Biochemist: What surface does the binder cover on this target, a macro domain-containing protein from Thomasclavelia spiroformis?

Structural biologist: A helical stretch and neighbouring loops, rich in tyrosines, amides and charged side chains. All structures and outcomes here are computed; none rests on a binding measurement.

Biochemist: The target sequence is: MGFKIINGDITEIESDAIVNAANSYLRQGGGVCGAIFNKAGAKELQNECDQKGYCKPGEAIITKGYNLKAKYIIHAVGSDLS

The starting antibody Fv, numbered sequentially along each chain, is: VH: QVQLLESGAELARPGASVKLSCKASGYTFTNRQMQWVRQRPGQGLEWIGAIFPNYDVPRYSQKFKGKATLTADTSSSTASMQLSSLASEDSAVYYCARYENGKIYWGQGTSVTVSS VL: DIQMTQSPSSLSASLGGKVTITCKANQDVNDYLAWYQHKPGKGPRLLIYYADDLESGISSRFSGSGSGRDYSFSISNLEPEDAATYYCLQNIGILITFGGGTKLEIK

The two are predicted to dock like this:
Amino acid sequence: MGFKIINGDITEIESDAIVNAANSYLRQGGGVCGAIFNKAGAKELQNECDQKGYCKPGEAIITKGYNLKAKYIIHAVGSDLS
Amino acid sequence: QVQLLESGAELARPGASVKLSCKASGYTFTNRQMQWVRQRPGQGLEWIGAIFPNYDVPRYSQKFKGKATLTADTSSSTASMQLSSLASEDSAVYYCARYENGKIYWGQGTSVTVSS
Amino acid sequence: DIQMTQSPSSLSASLGGKVTITCKANQDVNDYLAWYQHKPGKGPRLLIYYADDLESGISSRFSGSGSGRDYSFSISNLEPEDAATYYCLQNIGILITFGGGTKLEIK
């Protein structure tokens, strides 16, 4: 199966999962992270993230997609590349 | 239910160190943020920092780097803050607080008095 | 860092009246804004969280509103026990910052 690049709002993509560029504390951020939280339902998503707690750089956790068209959100915390 | 039991009042001399403790119960201590805040007499509230007890990565406000050291002992569900090189401006009430679901719940505070 | 500008710094108001306090952030805090009541000798008490959600057990005389960078807090039908210092707090992300506080006196 091939790879496809699309222009679009990640919050409107129909898929099994979308990826959030998360911080280690799993708190709502700005930009794309903020858009994902707002579209999913910020309070409900934040509550599930708070139950997950801390996510180490280089790791990821999965939550429900809530009001997103995607079923799940993969919250990936980037490694510190500095 | 959820309880934060802070250590008793401290009286210290300038230049000394003190260690404040905050014993938590009624929630999963190890994977939740514990916050520390102070209020000097007649002043507003100041955030000191936060810690996840399971992880050795506390975060501090710039003002309190080098002044405060946050630790946690998961076996006793106790968060601690050491204040070093105490000066009169460090006289304040110090609160521990926990974050959960957009809310911050506070302990009753610990008074620290620094006098010559 | 996110800075919160709270106004006014003090208020005096009559029983049964209404007051409004504002907080302005220097960055968008996306409704991660809470309001606390603080009385001497006690820890701050949560009143409003997520900008406009009333905490369980808190009177509906307290209300919050606003979005983005501009937030307001109101107390209606003032009672004597409302005399206190009120603070806004932002908690978007890890770092927490407070407004300077508003001392409310009931005359």

That is our first parent sequence. What does heavy-chain Phe52→Ser do?

Structural biologist: The phenylalanine rests against target Tyr25, Gly53 and Tyr54. Predicted binding is essentially unchanged. Serine only grazes those residues, while light-chain Ile94 gains contact with target Arg27. The ring seems dispensable, but the parent sequence stays.

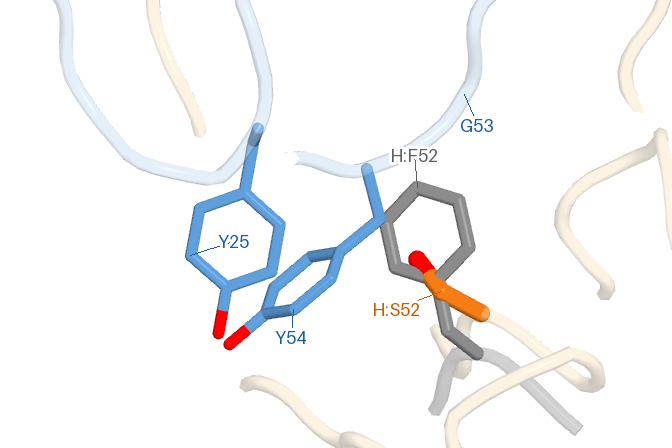
Heavy-chain Phe52→Ser near target Tyr25, Gly53 and Tyr54, with the old side chain gray, the new one orange and target residues blue. Dashes in these pictures mark polar contacts in a single prediction; the text counts only contacts that most of the models share.

Biochemist: And light-chain Ile92→Phe, in CDR-L3?

Structural biologist: Isoleucine only brushes target Gln28. The change is predicted to improve binding greatly. Phenylalanine lies against Gln28 and Gly29, probably because a broad ring can cover the backbone that glycine leaves exposed. This candidate becomes the parent sequence.

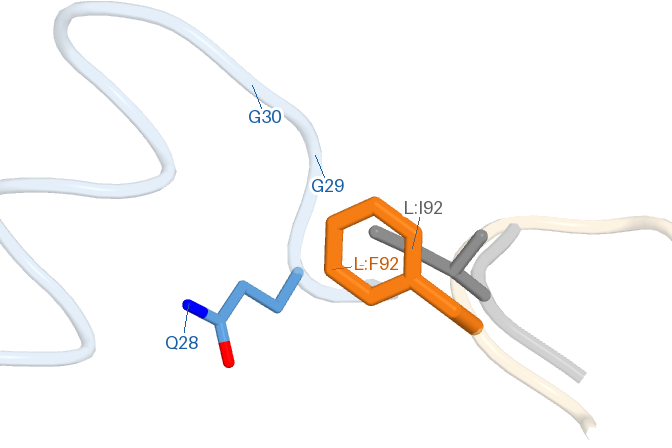
Light-chain Ile92→Phe with target Gln28, Gly29 and Gly30.

Biochemist: What about light-chain Asn30→Tyr with Asn91→Asp?

Structural biologist: Asn30 hydrogen-bonds to target Gln28 and Asn38, and the backbone of Asn91 to target Arg27. Predicted binding is reduced. Asp91 keeps the backbone bond and adds a salt bridge to Arg27, but Tyr30 loses both hydrogen bonds. That loss may outweigh the new charge pair.

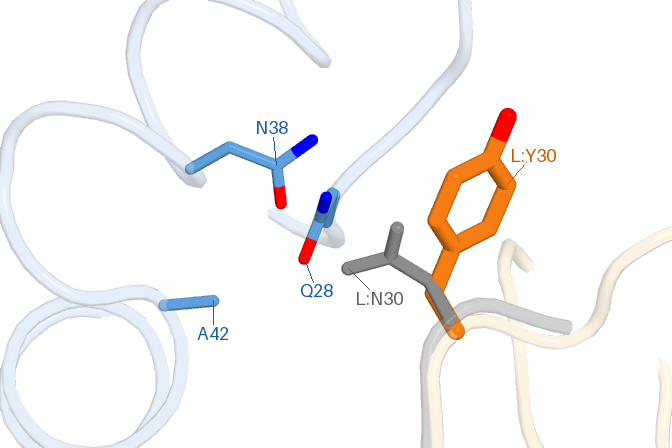
Light-chain Asn30→Tyr with target Gln28, Asn38 and Ala42.

Biochemist: Suppose we combine heavy-chain Tyr99→Arg and light-chain Ile94→Gln.

Structural biologist: Tyr99, in CDR-H3, hydrogen-bonds to target Arg27 and Asp50, while Ile94 sits against target Tyr25 and Arg27. The predicted effect is strongly negative, and no reliable binding arrangement emerges. Placing arginine near Arg27 or losing a nonpolar contact could each be responsible.

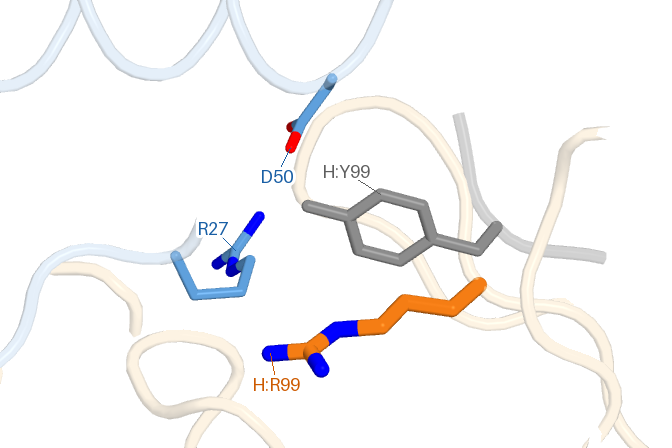
Heavy-chain Tyr99→Arg with target Arg27 and Asp50.

Biochemist: How does heavy-chain Asp56→Gly fare?

Structural biologist: This CDR-H2 aspartate has no lasting contact with the target. The change is predicted to be harmless, with no clear gain. Glycine makes no steady contact either, though light-chain Tyr32 now meets target Arg27. We keep the parent sequence.

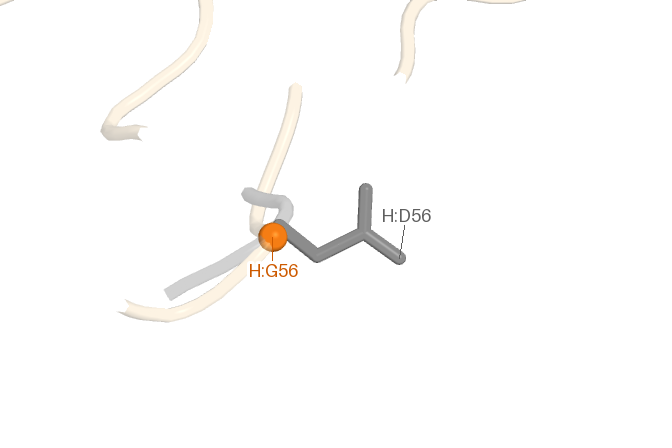
Heavy-chain Asp56→Gly, with no target residue close enough to draw.

Biochemist: What happens with heavy-chain Tyr55→Gln and light-chain Tyr32→Arg?

Structural biologist: Tyr55 leans on target Tyr54 and Lys56; Tyr32 contacts and hydrogen-bonds to target Gln28 and Gln46. The pair is expected to hurt badly. Gln55 retains only Tyr54, and Arg32 keeps contact with Gln46 but approaches target Arg27, suggesting repulsion. Light-chain contacts with the target's Gln28 backbone and Gly29 also disappear.

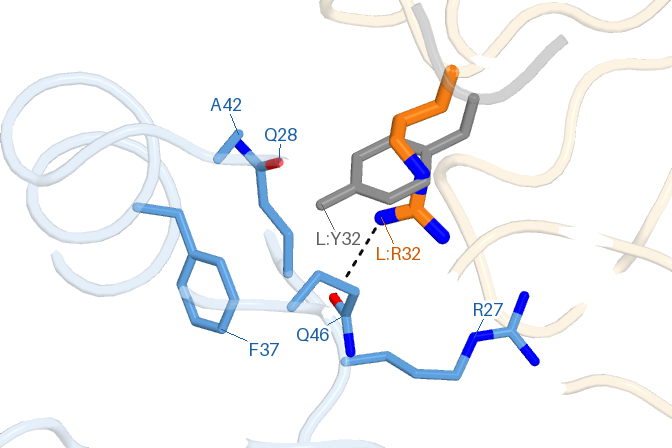
Light-chain Tyr32→Arg with target Arg27, Gln28, Phe37, Ala42 and Gln46.

Biochemist: Consider heavy-chain Phe52→Ser and Asn101→His, with light-chain Tyr50→Asp and Asp53→Thr.

Structural biologist: Phe52 covers target Tyr25, Gly53 and Tyr54, and Asn101 hydrogen-bonds to target Gln51. Tyr50 rests on target Lys43, which forms a salt bridge with Asp53. Predicted binding is sharply reduced. The binder's new Asp50 takes over that bridge, but His101 trades its bond for contact with target Asn47, and heavy-chain Arg32 also loses Gln51. Ser52 was tolerated alone, so suspicion falls on the others or the combination.

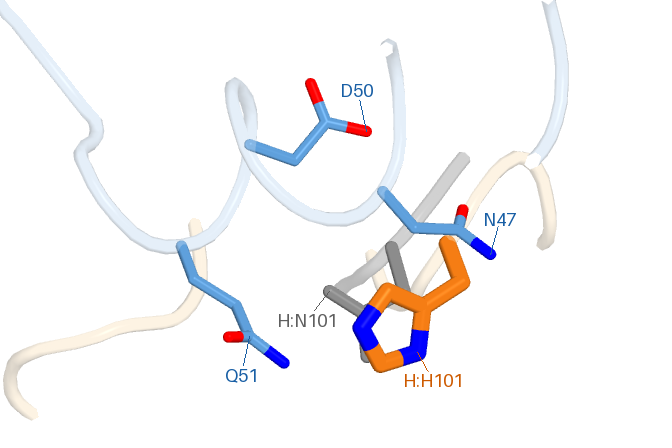
Heavy-chain Asn101→His with target Asn47, Asp50 and Gln51.

Biochemist: And heavy-chain Val57→Leu and Tyr99→Lys, plus light-chain Tyr32→Thr and Gly93→Asp?

Structural biologist: On the target, Val57 touches Tyr54, Tyr99 bonds to Arg27 and Asp50, Tyr32 to Gln28 and Gln46, and the Gly93 backbone to Arg27 and Gln28. This set is predicted to be very harmful. The complex cannot be modelled with confidence, perhaps because several hydrogen-bonding positions are disturbed at once.

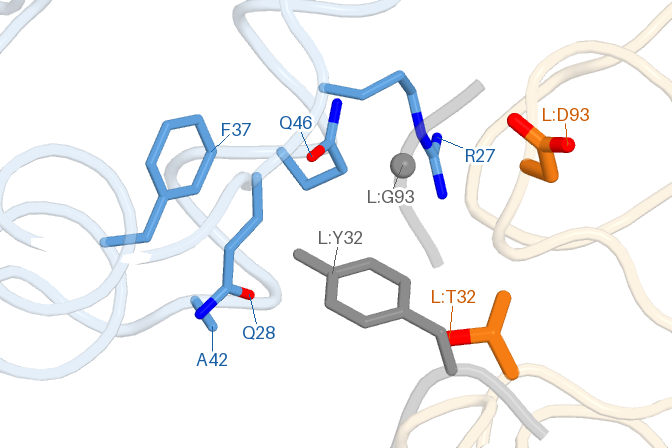
Light-chain Tyr32→Thr and Gly93→Asp with target Arg27, Gln28, Phe37, Ala42 and Gln46.

Biochemist: What of heavy-chain Phe52→Tyr, Arg59→Met and Asn101→Ser, with light-chain Tyr32→Leu?

Structural biologist: Phe52 and Arg59 both meet target Tyr25, Asn101 bonds to target Gln51, and Tyr32 spans target Gln28 and Gln46. Together the changes are predicted to impair binding severely. Tyr52 and Met59 preserve their contacts, and Ser101 bonds to target Asn47 instead. Leu32 reaches only Gln28, and light-chain Gly93 loses its backbone bond there. The missing ring may matter, though it isn't isolated.

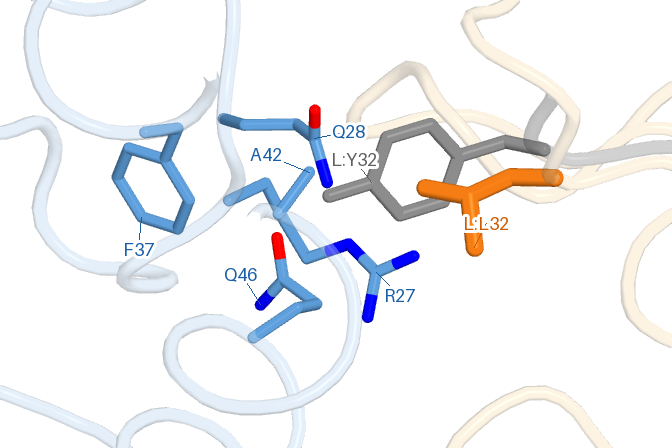
Light-chain Tyr32→Leu with target Arg27, Gln28, Phe37, Ala42 and Gln46.

Biochemist: What does light-chain Tyr50→Lys do alone?

Structural biologist: This CDR-L2 tyrosine lies along target Lys43. The predicted effect is negative and large, leaving no dependable model of the complex. The change removes a flat surface for Lys43 to rest on and probably sets two positive charges side by side.

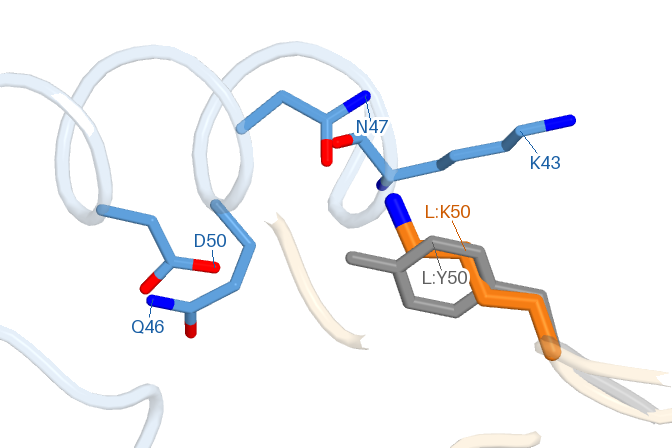
Light-chain Tyr50→Lys, laid onto the parent's pose, with target Lys43, Gln46, Asn47 and Asp50.

Biochemist: How about heavy-chain Asn54→Arg with light-chain Ile96→Phe?

Structural biologist: Neither original residue touches the target steadily. The pair is expected to help, and it becomes the parent sequence. Phe96 lies against target Arg27, while Arg54 just reaches target Gln51. Heavy-chain Phe52 shifts from target Tyr25 and Tyr54 toward Lys52, and heavy-chain Arg59 comes near Arg27 despite their like charges. An aromatic face suits arginine, so Phe96 is a plausible contributor, but the credit cannot be divided.

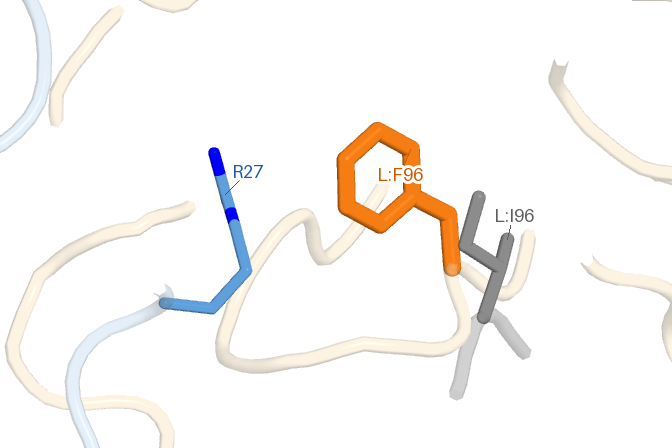
Light-chain Ile96→Phe with target Arg27.

Biochemist: Take heavy-chain Arg54→Lys and Val57→Ile, with light-chain Tyr32→His and Phe92→Tyr.

Structural biologist: On the target, Arg54 skims Gln51, Val57 touches Tyr54, Tyr32 engages Gln28 and Gln46, and Phe92 covers Gln28 and Gly29. Predicted binding is greatly reduced. Most contacts survive, and Tyr92 even adds a bond to the Gly29 backbone. Lys54 loses touch, and light-chain Asn30 loses its bond to target Asn38, but the contacts hardly explain so large a drop.

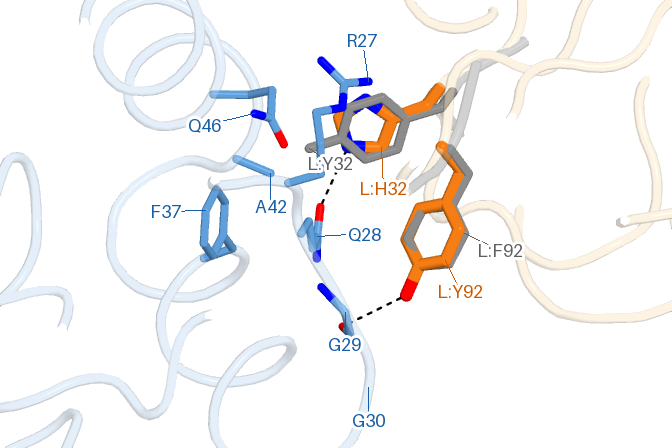
Light-chain Tyr32→His and Phe92→Tyr with target Arg27, Gln28, Gly29, Gly30, Phe37, Ala42 and Gln46.

Biochemist: And light-chain Asn30→Leu?

Structural biologist: The CDR-L1 asparagine hydrogen-bonds to target Asn38. The change is predicted to be harmful. Leucine settles against target Gln28 but cannot make that bond, and light-chain Ile94 loses contact with target Arg27. Together with the earlier tyrosine, this suggests a small polar side chain suits the position.

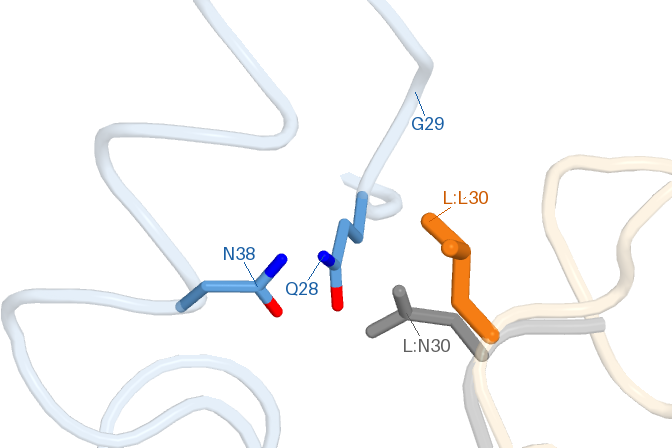
Light-chain Asn30→Leu with target Gln28, Gly29 and Asn38.

Biochemist: What about heavy-chain Phe52→Ile, Pro58→Gly and Asn101→Asp, with light-chain Tyr32→Phe?

Structural biologist: On the target, Phe52 now touches Gln51, Lys52 and Gly53, Pro58 grazes Tyr25, Asn101 bonds to Asn47, and Tyr32 bonds to Gln28 and touches Gln46. Predicted binding is improved, making this the parent sequence.

Ile52 sits against target Tyr25, Gly53 and Tyr54, Gly58 stays marginal, and Asp101 touches Asn47 without the bond. Phe32 lies against target Ala42, Lys43 and Gln46. Heavy-chain Gln33 gains a bond to the target's Asp50 backbone, and light-chain Asn30 one to Gln28, although light-chain Asp53 loses its salt bridge and light-chain Phe92 leaves Gly29. A better nonpolar fit may explain the gain, but no single change can claim it.

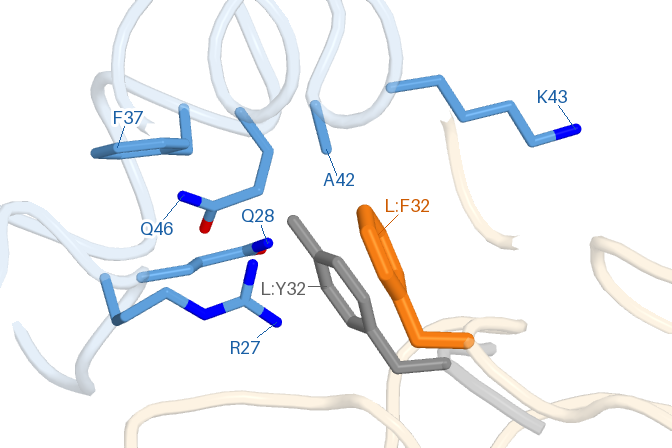
Light-chain Tyr32→Phe with target Arg27, Gln28, Phe37, Ala42, Lys43 and Gln46.

Biochemist: How does heavy-chain Arg32→Leu fare?

Structural biologist: This CDR-H1 arginine, initially bonded to target Gln51, now only brushes it. Predicted binding is about the same. Leucine makes no stable contact, and heavy-chain Ile52 slips off target Tyr25. The arginine apparently contributes little here, and the parent sequence stands.

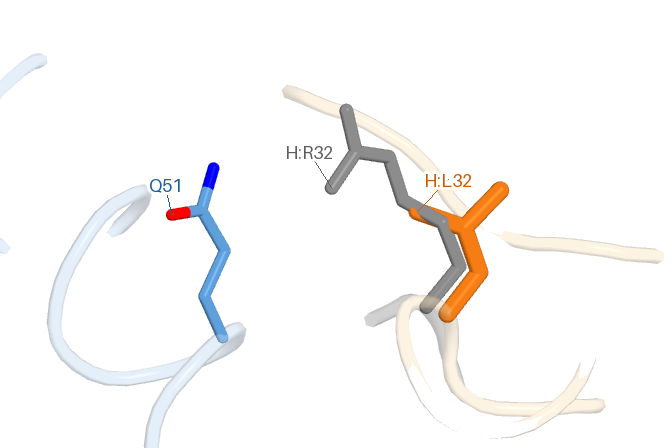
Heavy-chain Arg32→Leu with target Gln51.

Biochemist: Suppose we make heavy-chain Tyr55→Asn, Tyr99→Ala and Asp101→Leu, plus light-chain Gly93→Tyr.

Structural biologist: On the target, Tyr55 contacts Tyr54, Tyr99 lightly touches Arg27 and Asp50, Asp101 meets Asn47, and the Gly93 backbone bonds to Arg27. The combination is expected to hurt greatly, and its placement on the target is uncertain. Removing two rings may leave gaps, while tyrosine in place of glycine could crowd CDR-L3.

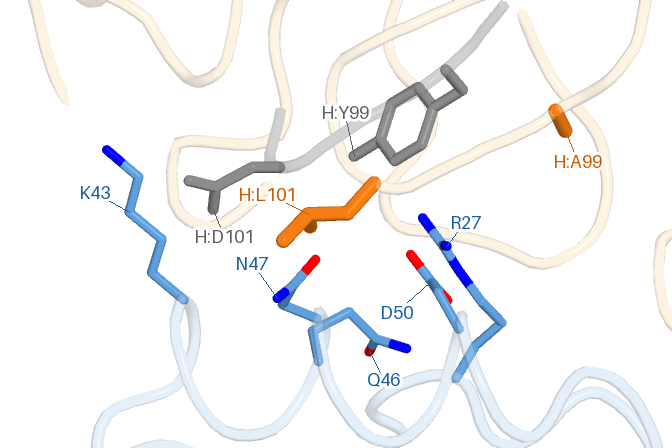
Heavy-chain Asp101→Leu and Tyr99→Ala with target Arg27, Lys43, Gln46, Asn47 and Asp50.

Biochemist: And heavy-chain Asn31→Tyr?

Structural biologist: The asparagine makes only glancing contact with target Asp50 and Gln51. The predicted effect is neutral. Tyrosine is just as peripheral, so its extra surface probably goes unused, and the change is not kept.

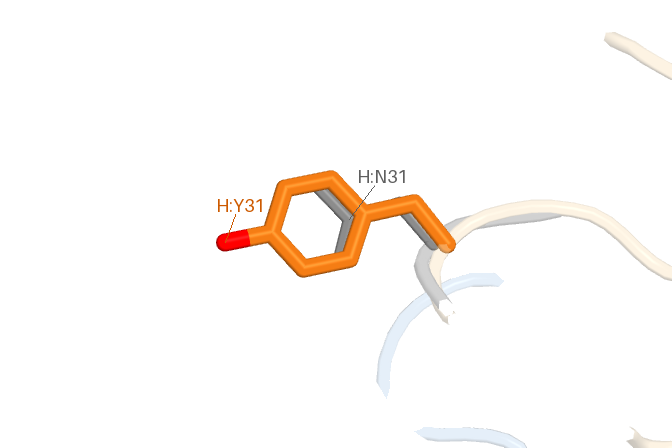
Heavy-chain Asn31→Tyr, with no target residue near enough to draw.

Biochemist: Which design is best overall?

Structural biologist: The current parent sequence, with heavy-chain Phe52→Ile, Asn54→Arg, Pro58→Gly and Asn101→Asp, and light-chain Tyr32→Phe, Ile92→Phe and Ile96→Phe. Its predicted binding is greatly improved over the start, and its interface is modelled confidently.

Its sequence is: VH: QVQLLESGAELARPGASVKLSCKASGYTFTNRQMQWVRQRPGQGLEWIGAIIPRYDVGRYSQKFKGKATLTADTSSSTASMQLSSLASEDSAVYYCARYEDGKIYWGQGTSVTVSS VL: DIQMTQSPSSLSASLGGKVTITCKANQDVNDFLAWYQHKPGKGPRLLIYYADDLESGISSRFSGSGSGRDYSFSISNLEPEDAATYYCLQNFGILFTFGGGTKLEIK

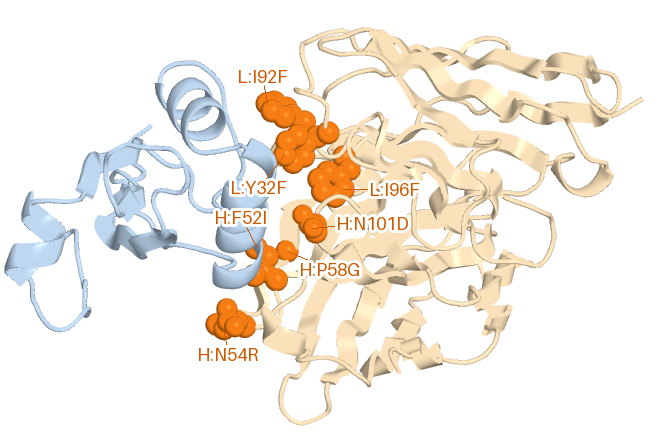
The final complex, with the target pale blue, the binder pale orange and side chains that differ from the start as orange spheres.

Biochemist: So what does this target want from a binder?

Structural biologist: The predictions favor CDR-L3 fitting closely around the target's Tyr25 to Gly29 loop. Light-chain Phe92 against Gln28 is the best-supported gain. Light-chain Ile94 and Phe96 give Arg27 nonpolar surfaces, while the backbones of Asn91 and Gly93 hydrogen-bond to it. Beside the target's helical stretch, they favor a small amide at light-chain 30 for Asn38, and rings at light-chain 32 and 50 near Lys43.

On the heavy chain, Ile52, Tyr55 and Val57 gather around target Tyr54, Gln33 and Arg54 bond to the target backbone from Asp50 to Lys52, and Asp101 meets Asn47. Heavy-chain positions 31, 32, 52 and 56 each tolerate the single change examined.

The predictions disfavor a positive charge at light-chain 50 and leucine at light-chain 30. Replacing heavy-chain Tyr99 or light-chain Gly93, or putting anything but tyrosine or phenylalanine at light-chain 32, also looks risky, though that evidence comes only from combined changes.